Student: The target is a ribosome hibernation promoting factor from Planctomycetota, possibly just one domain of it: MEIIIHSRHLDATEAIKNYITKKASKLTKYSTKITKIQFTLKIEGVNNIVEAICSTAKATLVAETTNADMYAAIDLVMDKLEKQIIKQKEKLKQPRRSKKEEAAPEEEEE

The starting binder is a nanobody, numbered sequentially along its chain: QVQLVESGGGLVQAEGSLRLSCLVSGDVFRQGLLGWYRQAPGKQREFVARIYDEDDIDYADSVRGRFTISKDNSKKTLYLQMGSLQPEDTAVYYCRLSFLRSYWGQGTQVTVSS

Where do they meet?

Tutor: The structures and binding effects here all come from evaluating modelled interfaces, and none is measured. The site spans target strands carrying E51, I53 and T60 through T66, and a helical stretch carrying K80, Q84 and K87. The nanobody's CDR2 faces the helical part, while CDR1, CDR3 and framework residue Y37 meet the strands.

Student: The binder's D56, in CDR2, rests against target K80, forms a salt bridge with it and hydrogen-bonds to target Q84. Does D56N make the predicted association less stable?

Tutor: Yes, much less stable, and no reliable pose emerges. Asparagine keeps the size but drops the charge, so the attraction to K80 probably matters.

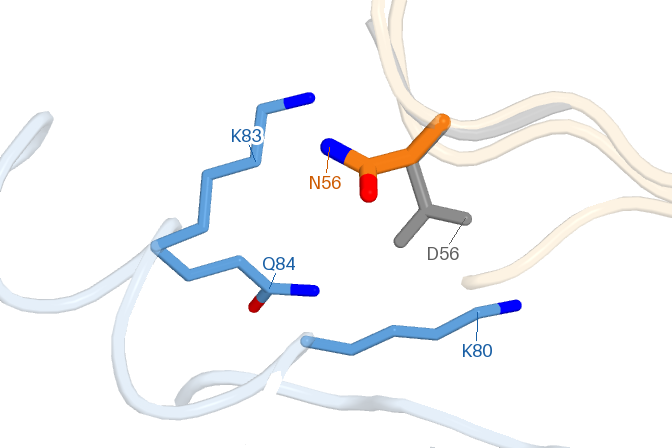
D56N laid onto the starting pose near target K80, K83 and Q84, with the old side chain gray, the new one orange and target residues blue. The close-ups each come from a single predicted structure, whose polar contacts are dashed; only those that persist from model to model count as bonds in the text.

Student: In CDR3, R96 forms salt bridges with target E51 and E64, though it also lies near the positive K42. Is R96H predicted to be affinity-enhancing, affinity-reducing or affinity-neutral?

Tutor: Strongly affinity-reducing, with no dependable placement of the binder. Histidine is shorter and mostly uncharged, so it presumably cannot span the two glutamates.

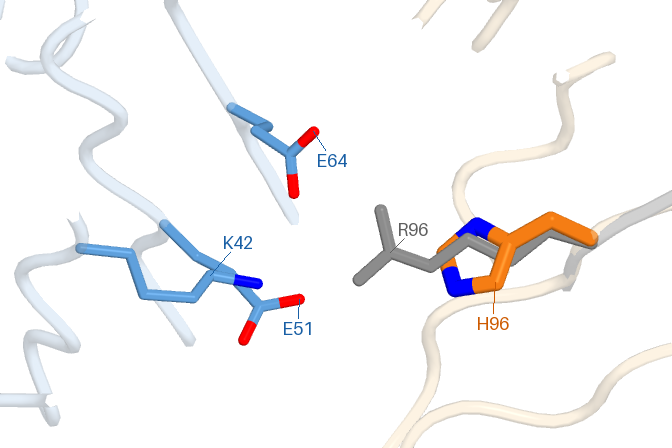
R96H laid onto the starting pose, with target K42, E51 and E64.

Student: Y52 in CDR2 lies against target Q84. Does Y52F improve or worsen modelled binding?

Tutor: It worsens it greatly, leaving the pose uncertain. Only the hydroxyl is removed, which suggests that group matters, although the starting contacts show no hydrogen bond to explain it.

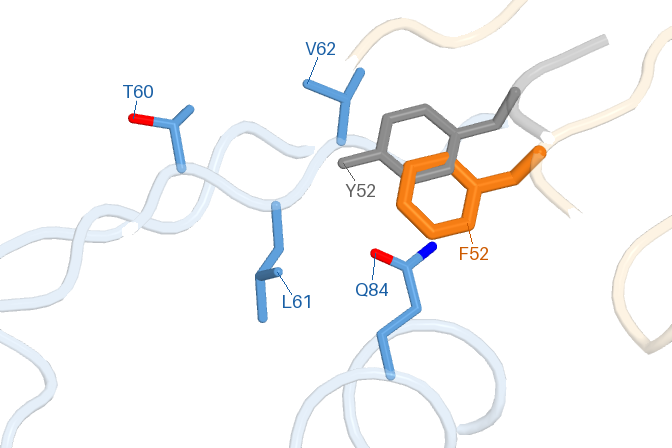
Y52F with target T60, L61, V62 and Q84.

Student: Y52L puts a branched side chain in place of that ring beside target Q84. What is the predicted consequence for binding?

Tutor: Decline. It is a steep one, without a trustworthy pose. Leucine is hydrophobic, but may lack the reach and polar tip that suit a neighbouring glutamine.

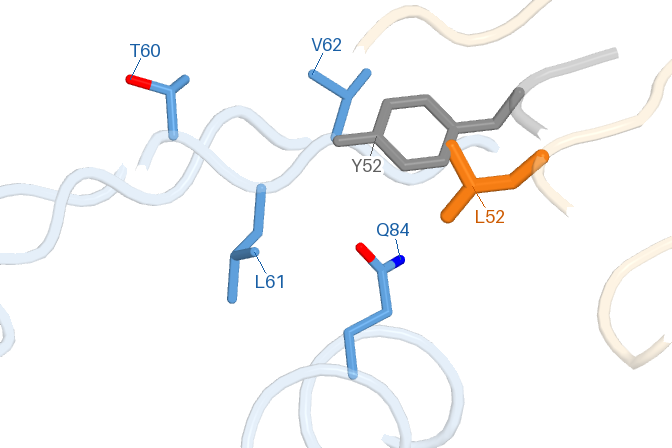
Y52L with target T60, L61, V62 and Q84.

Student: L100 in CDR3 only grazes target I53 and T60. Would L100Y be expected to bind better or worse than the running best, still the starting design?

Tutor: Neither; about the same, so it is not kept. Tyrosine packs against both residues and hydrogen-bonds to T60. Elsewhere, binder Y52 reaches target V62, and binder E54 pairs with target K87. Extra contacts do not guarantee a better prediction.

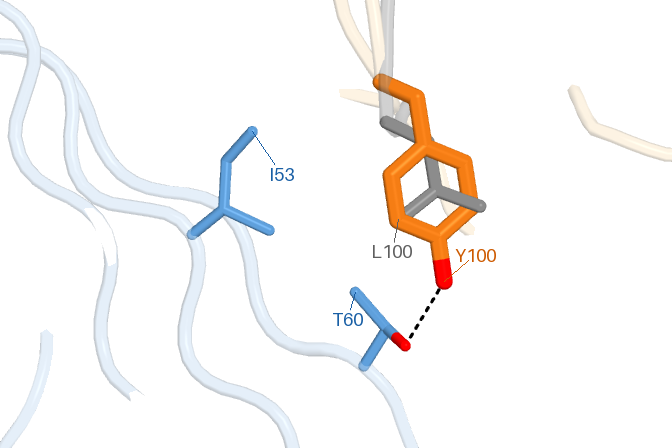
L100Y with target I53 and T60.

Student: D56W replaces the aspartate touching target K80 and Q84 with a large aromatic residue. Does it destabilise the modelled association?

Tutor: Yes, severely, and the binder finds no convincing position. As with asparagine, the negative charge is gone, and the bulk may add crowding.

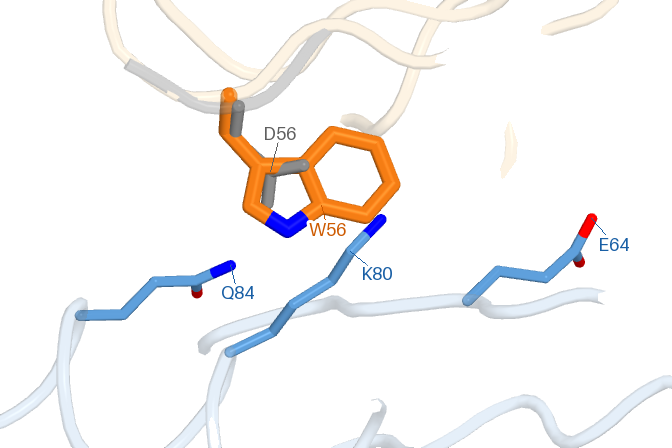
D56W laid onto the starting pose, with target E64, K80 and Q84.

Student: L33 in CDR1 sits on target V62, A63 and E64. How would you categorise the predicted effect of L33F on affinity?

Tutor: Sharply affinity-reducing, with no reliable pose. Leucine already lies close against the strand, and a wider, rigid ring probably does not fit there.

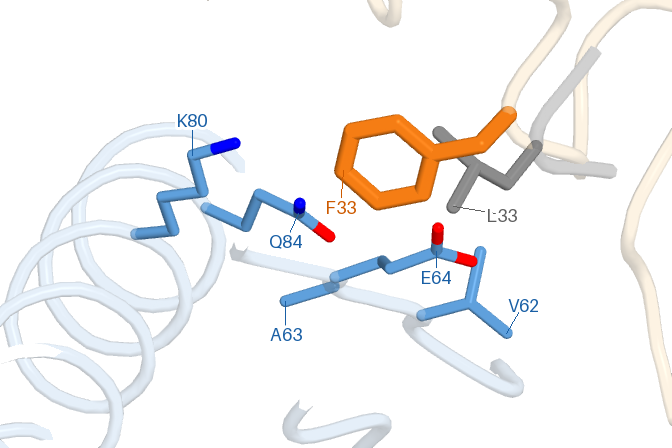
L33F with target V62, A63, E64, K80 and Q84.

Student: L100N makes the leucine that brushes target I53 and T60 polar. Does that improve or worsen predicted binding?

Tutor: It improves it, and L100N becomes the running best. Asparagine just brushes I53, so the contacts do not explain the gain. A small polar residue may simply suit this edge of the interface or the loop's shape.

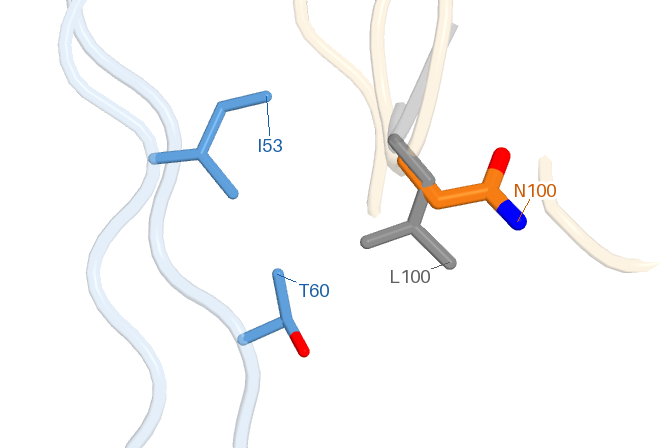
L100N with target I53 and T60.

Student: With N100 carried forward, Y52G removes the side chain lying on target Q84. What is the modelled consequence?

Tutor: Decline. The drop is large and the pose unresolved. Glycine offers nothing to pack against Q84 and may also loosen CDR2.

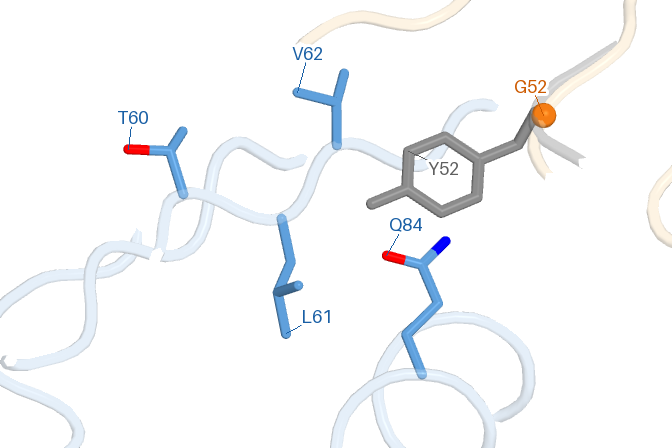
Y52G laid onto the running best's pose, with target T60, L61, V62 and Q84.

Student: D58 in CDR2 makes a second salt bridge to target K80. Is D58I predicted to bind better or worse than the running best?

Tutor: Far worse, with no credible pose. Isoleucine puts a hydrocarbon beside the lysine's charge, and losing the ion pair is the likely cost.

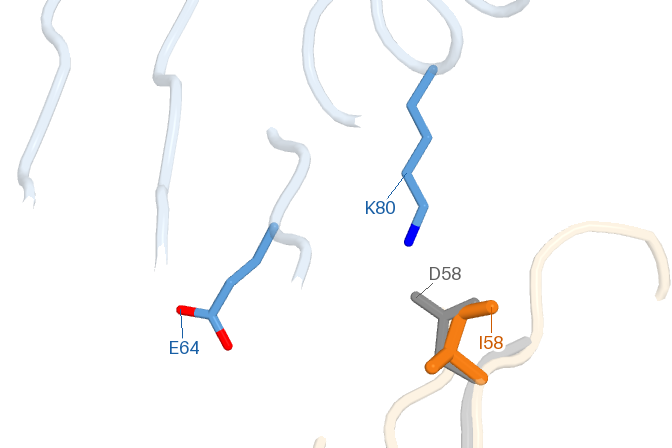
D58I laid onto the running best's pose, with target E64 and K80.

Student: In the running best, D56 still packs and pairs with target K80, but lacks the hydrogen bond to Q84. Does D56N make the predicted association less stable in this background?

Tutor: Yes, far less stable, again without a settled pose. The penalty persists with no Q84 bond to lose, which points further toward the charge.

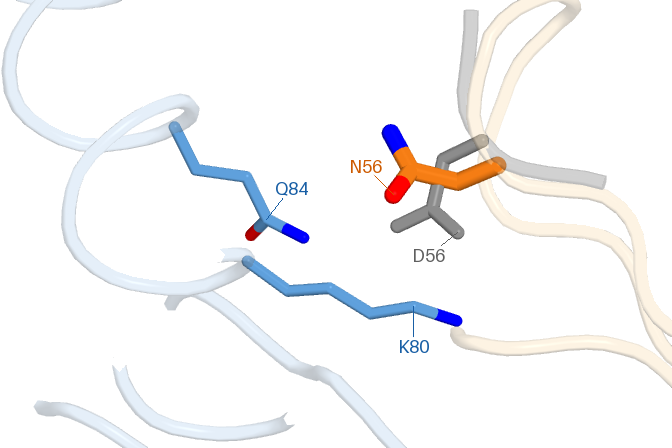
D56N in the N100 background, with target K80 and Q84.

Student: F99 in CDR3 rests on target T60. Which category does F99I fall into for predicted affinity?

Tutor: Affinity-reducing. The pose shifts, and isoleucine makes only glancing contact with target I53 and V62, while binder Y52 gains packing on V62. The broad ring probably covers T60 in a way the smaller, branched residue cannot.

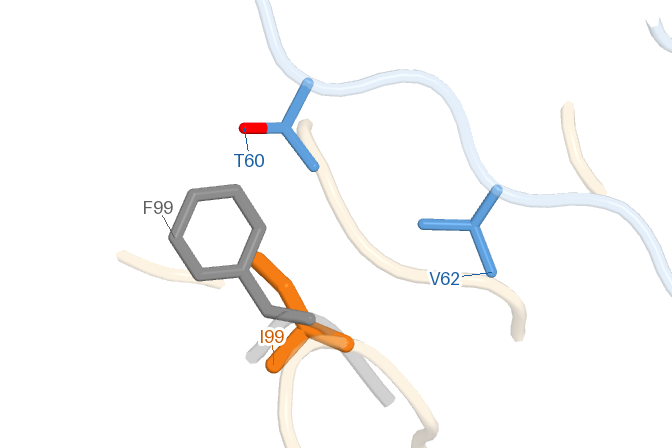
F99I with target T60 and V62.

Student: What about Y52F alongside N100, where the tyrosine still leans on target Q84? Does it improve or worsen the binding prediction?

Tutor: It worsens it, though less drastically than in the starting design. Phenylalanine still packs on Q84, but the pose moves. The ring seems to do part of the job, with the hydroxyl perhaps helping to position it.

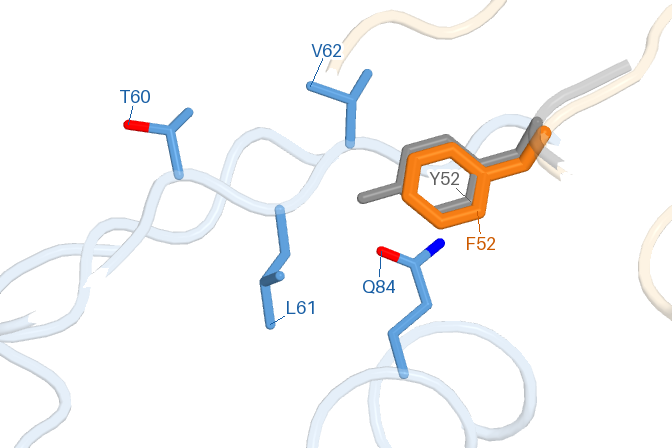
Y52F in the N100 background, with target T60, L61, V62 and Q84.

Student: D58R reverses the charge of a residue paired with target K80. Can you give the expected consequence for binding?

Tutor: Decline. It is a major one, and no pose can be trusted. The salt bridge cannot form, and arginine would probably repel the lysine.

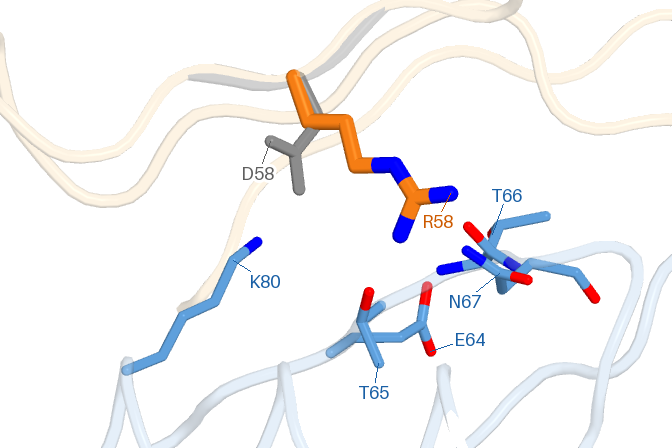
D58R laid onto the running best's pose, with target E64, T65, T66, N67 and K80.

Student: D58S gives that partner of target K80 a small polar side chain. Would its modelled binding be better or worse than the running best's?

Tutor: Much worse, with the placement again uncertain. Hydrophobic, positive and neutral polar replacements all fare badly, so their shared loss of negative charge is the simplest explanation.

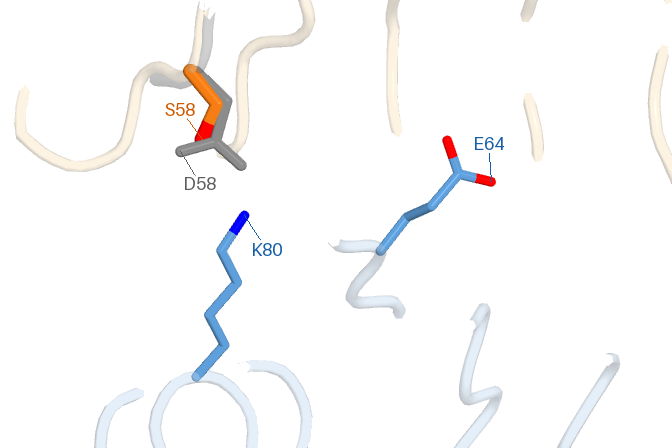
D58S laid onto the running best's pose, with target E64 and K80.

Student: S98 in CDR3 hydrogen-bonds to target E51. Does S98L make the predicted association less stable?

Tutor: No, it becomes more stable, and L100N/S98L is the new running best. Leucine gives up the hydrogen bond but packs on target E51, I53 and V62. Binder Y52 also gains packing on V62 and a hydrogen bond to target Q84. Covering the hydrophobic I53 and V62 probably outweighs the lost bond, especially as binder R96 still pairs with E51.

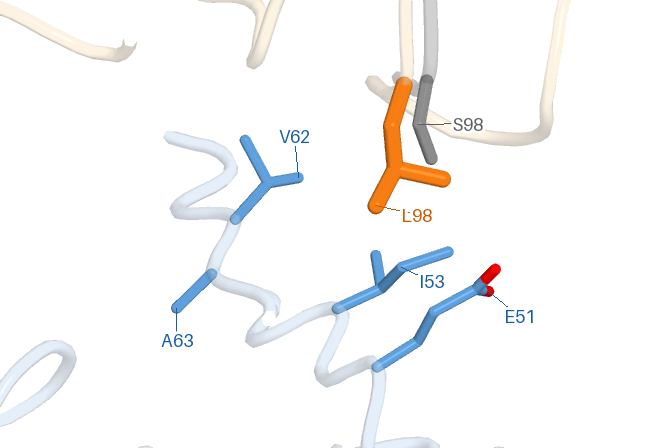
S98L with target E51, I53, V62 and A63.

Student: S102 in CDR3 makes only faint contact with target E51. Is S102P enhancing, reducing or neutral for predicted affinity?

Tutor: Affinity-neutral, so serine stays. Proline makes no consistent contact with the target, and this position seems to contribute little.

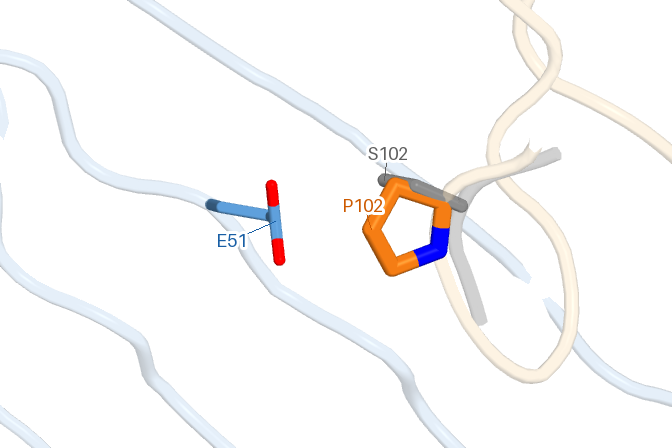
S102P with target E51.

Student: Which design comes out best overall?

Tutor: The one carrying S98L/L100N: QVQLVESGGGLVQAEGSLRLSCLVSGDVFRQGLLGWYRQAPGKQREFVARIYDEDDIDYADSVRGRFTISKDNSKKTLYLQMGSLQPEDTAVYYCRLLFNRSYWGQGTQVTVSS

It is predicted to bind far better than the starting design, though confidence in its modelled interface is only moderate.

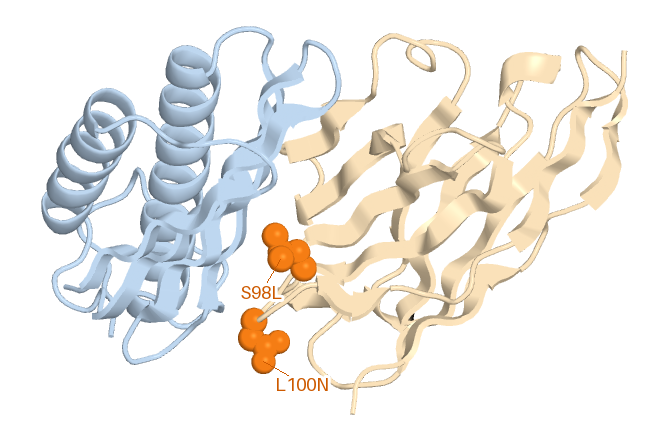
The final complex, with the target pale blue, the binder pale orange and the side chains that differ from the start as orange spheres.

Student: So what does this target want from a binder?

Tutor: The predictions favor matching its charges. Target K80 calls for negative side chains at binder positions 56 and 58, and target E51 and E64 for a long positive one, arginine, at 96. Binder D53 and D55 also pair with target K87, while binder Y37 and R50 hold target E64, though no variant tests those four.

They also favor well-fitted packing: leucine at binder position 33 against the strand, leucine at 98 over target I53 and V62, phenylalanine at 99 on target T60, and tyrosine, hydroxyl included, at 52 against target Q84. At the edge, asparagine is preferred at 100, for reasons the contacts leave open.

They argue against removing the charges at 56, 58 or 96, enlarging 33, trimming 52 or 99, and assuming that more contacts alone make a better design.